# Side-chain replacements in a minibinder against a Dyadobacter BlaI/MecI/CopY family regulator

Target, the transcriptional regulator or possibly one domain of it: MYIKPTDSELEILNFLWLSGPSTVKDVHKHLAERKGVGYTTALKLMQIMHDKGLLYRTERGRSHIYVALLGKEETQQNLTTRLIQTAYQDSPYQMVLQILENHTLSKEEREQIRTILDESDTNA

Starting binder, 63 residues: MEKEKEKKLKKEKIIRAFTNAKENFKDFMKNNGGSDSDEVREAIEAYEKAAKHFIKQLKELDQ

The binder's helix 1 lay along the target's Ala68–Gly71 stretch and reached Ser19 and Gly20. Helix 2 covered the target's Pro21 and a strand surface bearing Tyr56, Thr58, Arg60 and Val67. All structures and binding outcomes here were predicted by computation, and none came from an experiment. Every replacement was made in the binder and compared with the current lead, initially the starting design.

## Helix 1 and the Leu69 loop

The first design had alanine in place of Ile14, a helix 1 residue without steady target contact. It scored far below the starting design. No reliable complex emerged, perhaps because the larger hydrophobic side chain supported the binder's own fold.

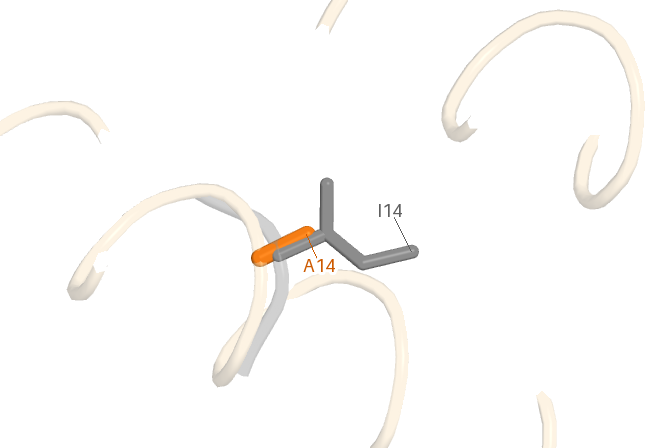
Alanine in place of Ile14, overlaid on the earlier pose with no target residue near enough to draw; close-ups show old side chains gray, new ones orange and target residues blue. The close-ups each come from a single predicted structure, whose polar contacts are dashed; the text goes by what most predictions agree on, which may be fewer bonds.

Next came isoleucine in place of Asn24, tryptophan in place of Glu42 and leucine in place of Ala43. On the target, these had respectively hydrogen-bonded to the Ala68 and Leu70 backbone, formed a salt bridge with Arg60 and rested on Pro21. Computed binding fell sharply. The pose became uncertain, plausibly because hydrophobic side chains could not reproduce the two polar interactions.

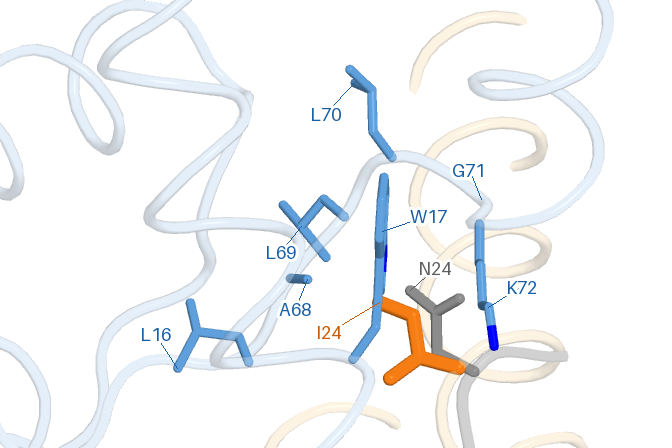
Isoleucine in place of Asn24, overlaid on the earlier pose near target Trp17 and Ala68–Lys72.

Leucine was tried in place of Ala21, which grazed the target's Ala68 and Leu69. This design was expected to be a stronger binder and became the current lead. Leu21 also brushed target Val67. Binder Asp27 gained a salt bridge to target Lys72, and binder Asn32 a hydrogen bond to the target's Leu18 backbone, although Asn20 stopped packing against target Leu69. The extra bulk may have seated helix 1 better.

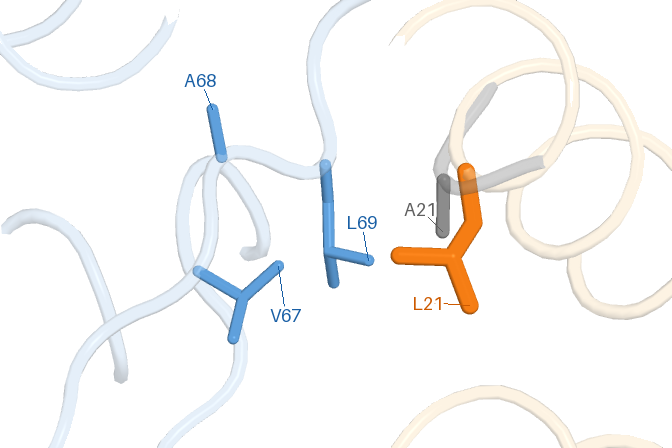
Leucine in place of Ala21, beside target Val67, Ala68 and Leu69.

## The rim and the target's N-terminus

With arginine in place of Lys52, a helix 2 residue lacking steady contact, the design scored far below the current lead. Arg52 found no lasting partner, the binder shifted, and Asp27's packing and Asn32's hydrogen bond were lost. The contacts did not reveal why so conservative a replacement moved it.

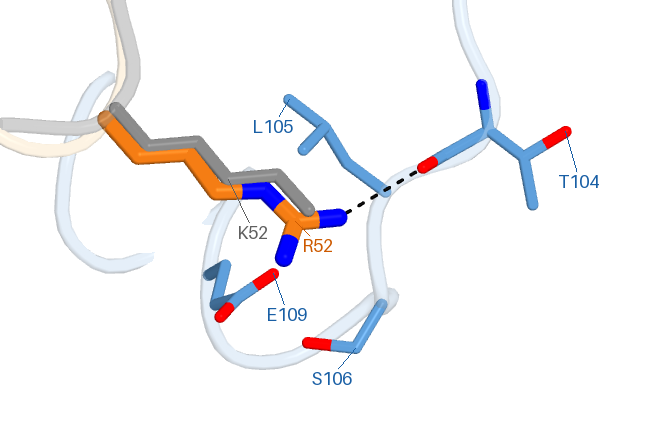
Arginine in place of Lys52, with the old binder overlaid on the new pose near target Thr104–Ser106 and Glu109.

Another design combined phenylalanine in place of Arg16, histidine in place of Asn20 and tyrosine in place of His53. Arg16 had skimmed the target's Met1 and Tyr2, Asn20 had bonded to its Leu69 backbone, and His53 had leaned on its Tyr56. A much weaker binder was predicted. No dependable pose remained, possibly because histidine could not match asparagine's hydrogen-bond geometry.

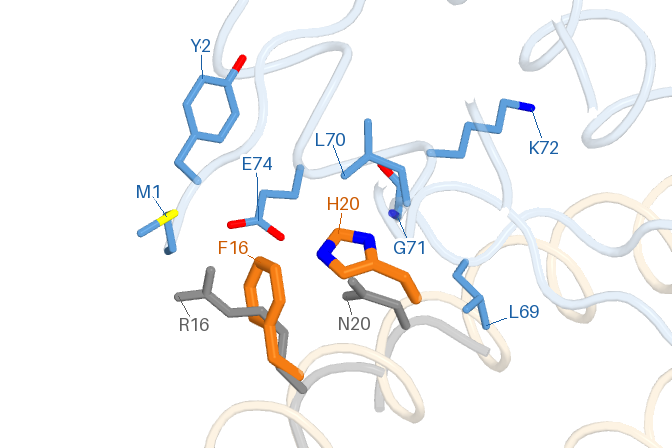
Histidine in place of Asn20 and phenylalanine in place of Arg16, overlaid on the earlier pose near target Met1, Tyr2 and Leu69–Lys72.

Asparagine in place of Lys13, which had no regular partner on the target, left computed binding about level. Asn13 also stayed clear, while binder Arg16 settled against target Met1.

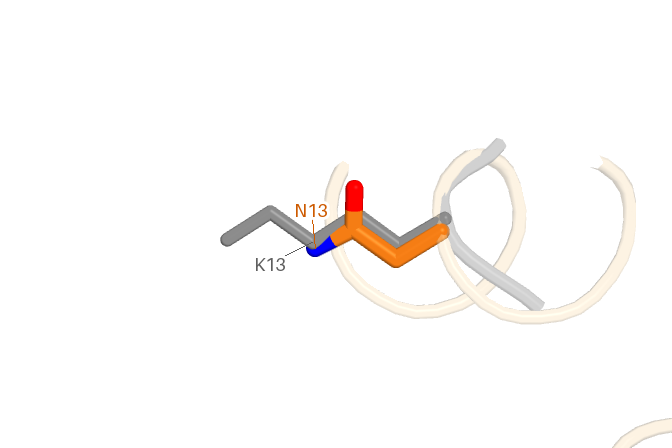
Asparagine in place of Lys13, with no target residue near enough to draw.

Alanine in place of Arg16 was paired with serine in place of both Ala17 and Ala43. The first two had lightly touched the target's N-terminus and Leu69, respectively, and Ala43 lay on its Pro21. The design scored alongside the current lead. Ala16 lost contact, but the serines, close to alanine in size, preserved theirs.

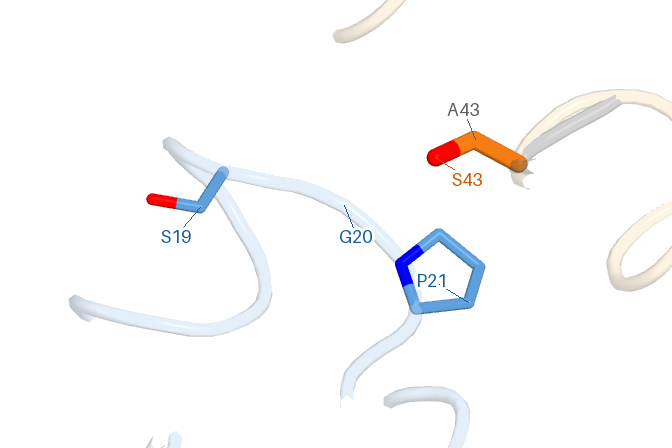
Serine in place of Ala43, beside target Ser19, Gly20 and Pro21.

Lysine in place of Glu48 reversed a helix 2 charge that made no sustained target contact. Computed binding hardly moved. Lys48 was equally unengaged, suggesting a solvent-facing position.

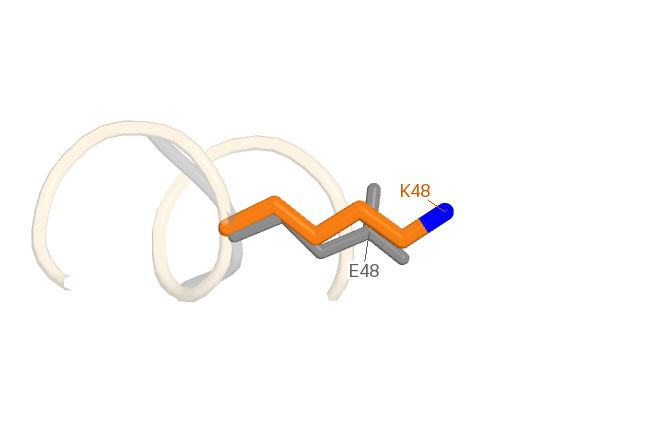
Lysine in place of Glu48, with no target residue near enough to draw.

## Around Tyr56 and Leu69

One design carried tyrosine in place of Asp27, alanine in place of Tyr47 and tyrosine in place of His53. The originals had engaged, in turn, the target's Lys72, its Pro21 and Val67, and its Tyr56. Computed binding dropped steeply. The model gave no trustworthy pose; losing both a salt bridge and a broad aromatic contact was a plausible cause.

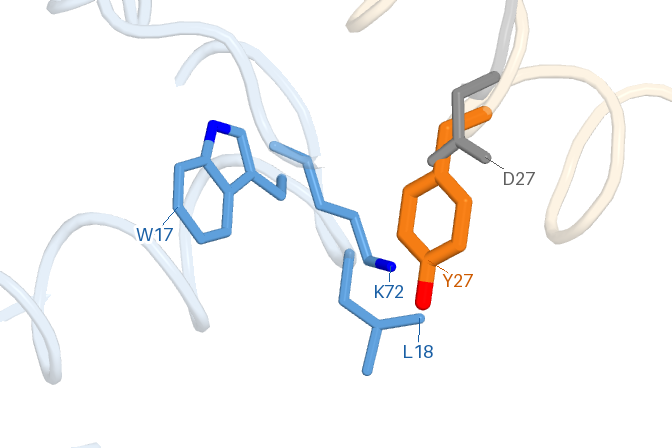
Tyrosine in place of Asp27, beside target Trp17, Leu18 and Lys72.

Asparagine went in place of Phe54, whose ring lay against the target's Tyr56 and Leu69. This design was expected to be a weaker binder. Asn54 held neither contact, and the Asp27 salt bridge disappeared. A short polar side chain probably could not cover this hydrophobic patch.

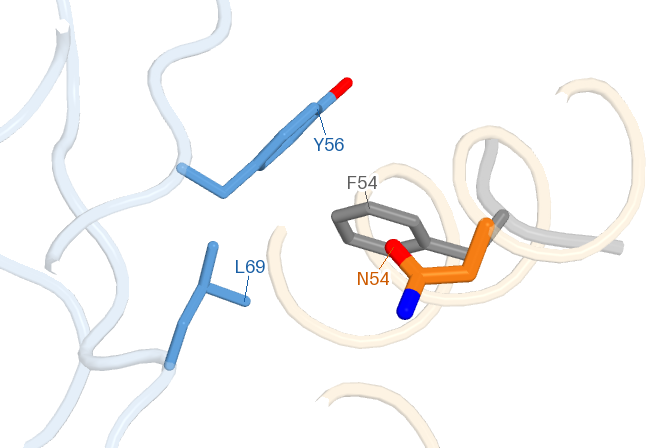
Asparagine in place of Phe54, beside target Tyr56 and Leu69.

Leucine in place of Phe54, at the same patch, scored far below the current lead. Leu54 only grazed target Leu69, and binder Asn24 and Asp27 lost their hold on target Lys72, despite new contacts from Asn20 and Lys49. Hydrophobicity alone seemed insufficient, though why leucine fared worse than asparagine was unclear.

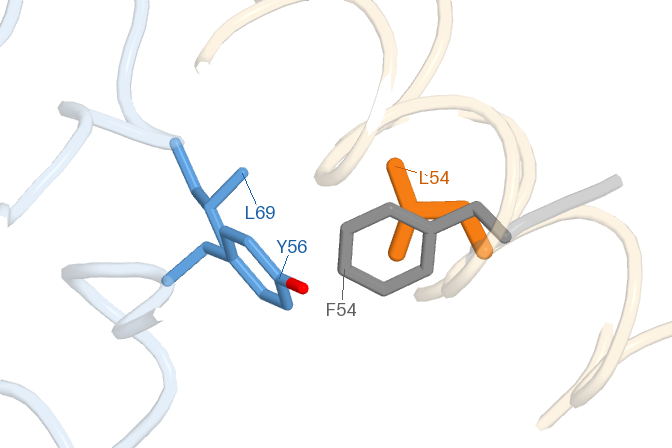
Leucine in place of Phe54, beside target Tyr56 and Leu69.

Methionine in place of Arg16 accompanied leucine in place of both Asn24 and His53. Arg16 had brushed the target's N-terminus, Asn24 had bonded to its backbone at Ala68, Leu70 and Lys72, and His53 had met its Tyr56. Computed binding went down heavily. No pose was convincing; leucine's inability to replace Asn24's hydrogen bonds was one likely factor.

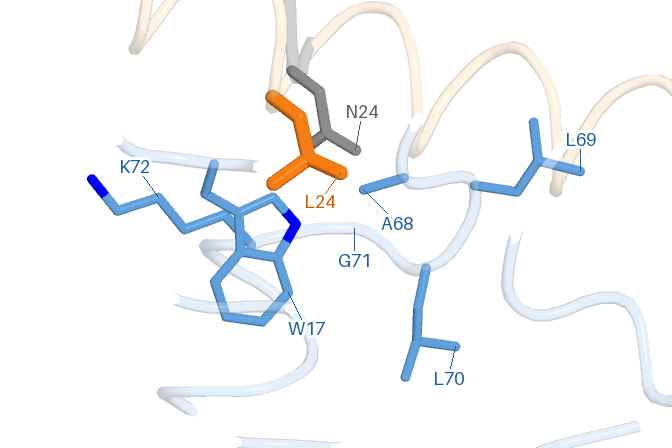
Leucine in place of Asn24, overlaid on the earlier pose near target Trp17 and Ala68–Lys72.

The next design put glutamine in place of Ala17, leucine in place of Ala43 and serine in place of Ala50, which had touched target Leu69 (lightly), Pro21 and Tyr56, respectively. It was expected to bind much more weakly. All three partners were retained and Gln17 bonded to the target's Gly53 backbone, but the Asp27 and Asn32 interactions vanished. The contacts singled out no culprit.

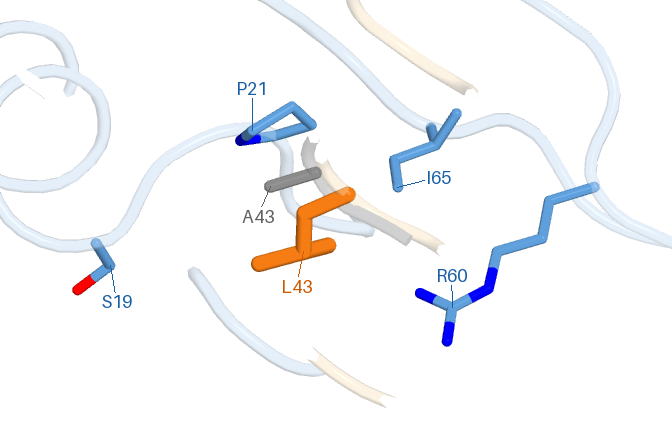
Leucine in place of Ala43, beside target Ser19, Pro21, Arg60 and Ile65.

Tyrosine in place of Phe54 added a hydroxyl to the ring against target Tyr56 and Leu69. The design scored about even with the current lead. Both contacts survived, suggesting that the aromatic ring was what mattered.

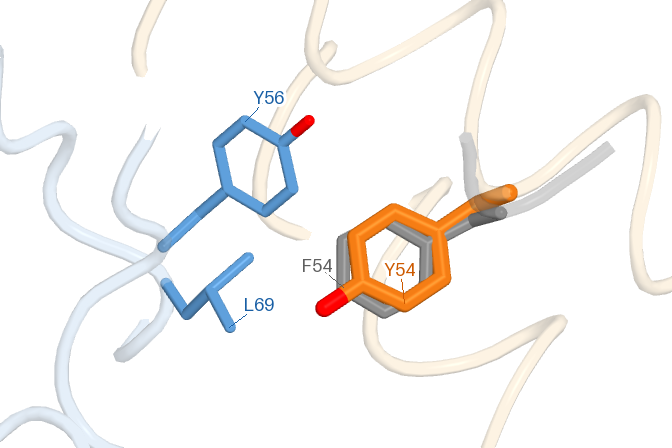
Tyrosine in place of Phe54, beside target Tyr56 and Leu69.

## Helix 2 and the Pro21 loop

Isoleucine in place of Ala17, at the edge of target Leu69, joined glutamine in place of Ala43, on target Pro21, and tyrosine in place of Phe54, on target Tyr56 and Leu69. Computed binding went up, and all three were carried forward in the current lead. Gln43 kept the packing and added hydrogen bonds to the target's Ser19 and Pro21 backbone, while Ile17 and Tyr54 kept their predecessors' contacts. Binder Ala46 reached target Ile65, binder Glu39 approached the like-charged target Asp26, and the Asp27 and Asn32 interactions were lost. Gln43's bonds offered a likely explanation, though it was never tested alone.

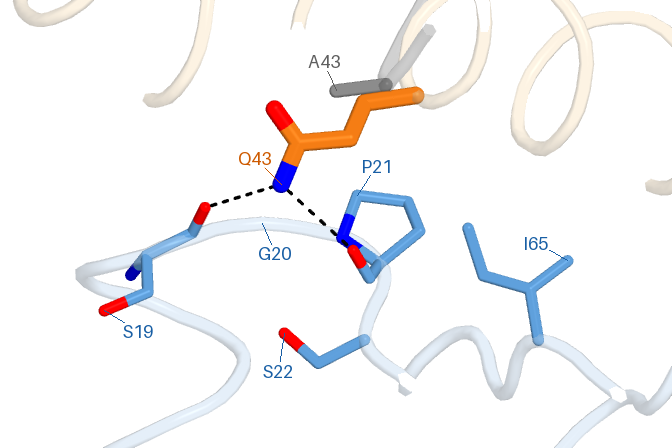
Glutamine in place of Ala43, beside target Ser19–Ser22 and Ile65.

Glutamate in place of Lys13, serine in place of Glu39 and alanine in place of Gln43 followed. Lys13 now rested on target Met1, Glu39 lay near target Asp26, and Gln43 bonded to the Pro21 loop. The design scored below the current lead. Glu13 only skimmed Met1, Ser39 touched nothing steadily, and Ala43 packed without hydrogen bonds. These losses may have outweighed any relief of charge repulsion.

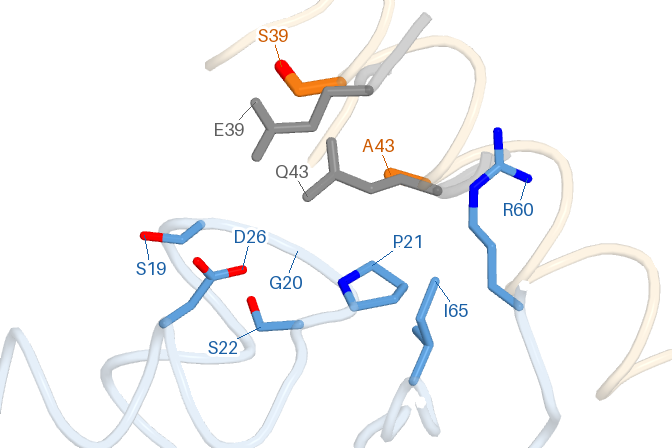
Alanine in place of Gln43 and serine in place of Glu39, near target Ser19–Ser22, Asp26 and Arg60.

Lysine in place of Glu48, still without a target partner, was tried on this lead too. Computed binding was essentially unchanged, and Lys48 again stayed out of the interface.

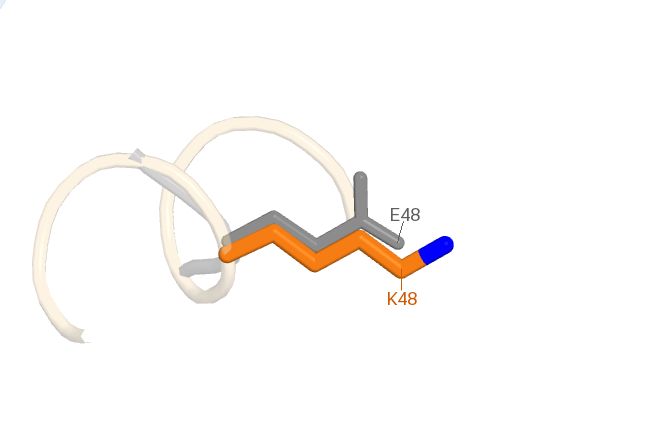
Lysine in place of Glu48, with no target residue near enough to draw.

Valine in place of Lys13 came with tryptophan in place of both Glu39 and Ala50, positions beside target Met1, Asp26 and Tyr56, respectively. This design scored far below the current lead. It had no reliable pose, perhaps because tryptophan could not fit where Ala50 had sat close against the target.

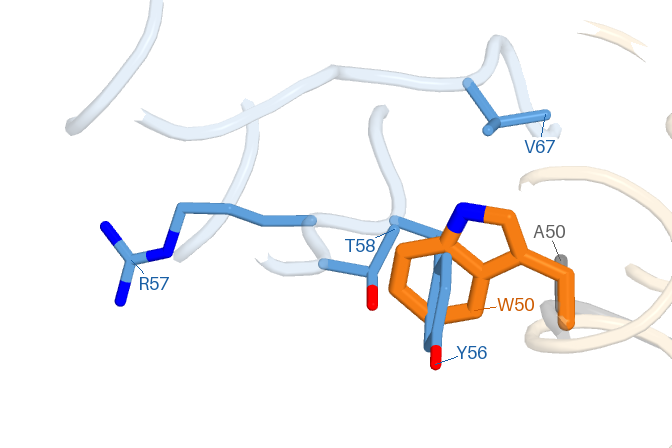
Tryptophan in place of Ala50, overlaid on the earlier pose near target Tyr56–Thr58 and Val67.

## What this target wants

The best design carried Ile17, Leu21, Gln43 and Tyr54, had a confidently modelled interface and was expected to be a far stronger binder than the start.

Its sequence: MEKEKEKKLKKEKIIRIFTNLKENFKDFMKNNGGSDSDEVREQIEAYEKAAKHYIKQLKELDQ

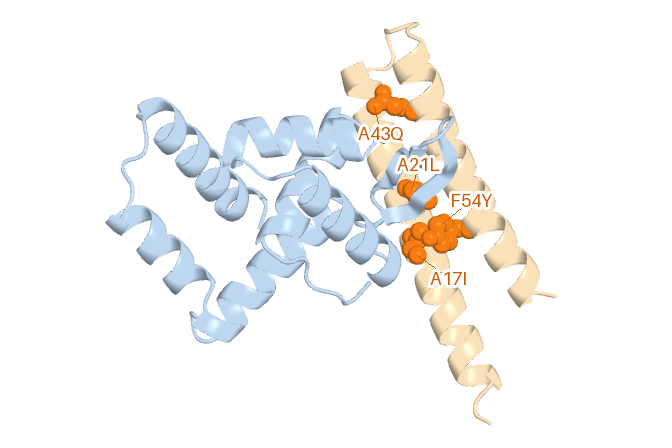
The final complex, with the target pale blue, the binder pale orange and side chains differing from the start as orange spheres.

The predictions favored polar side chains facing exposed target backbone: Asn20 and Asn24 along Ala68–Leu70, and probably Gln43 at Ser19 and Pro21. They also favored leucine at binder position 21 and an aromatic ring at 54, both against target Leu69. Binder Phe28, Ala46, Tyr47, Ala50 and His53 supplied further packing, and Glu42 paired with target Arg60, though none was varied alone. Position 48 tolerated either charge.

The predictions argued against shrinking Ile14, putting arginine at 52 or removing the ring at 54. On evidence from combined replacements only, they also disfavored hydrophobic residues at 24, leucine at 43, tryptophan at 50 and replacing His53.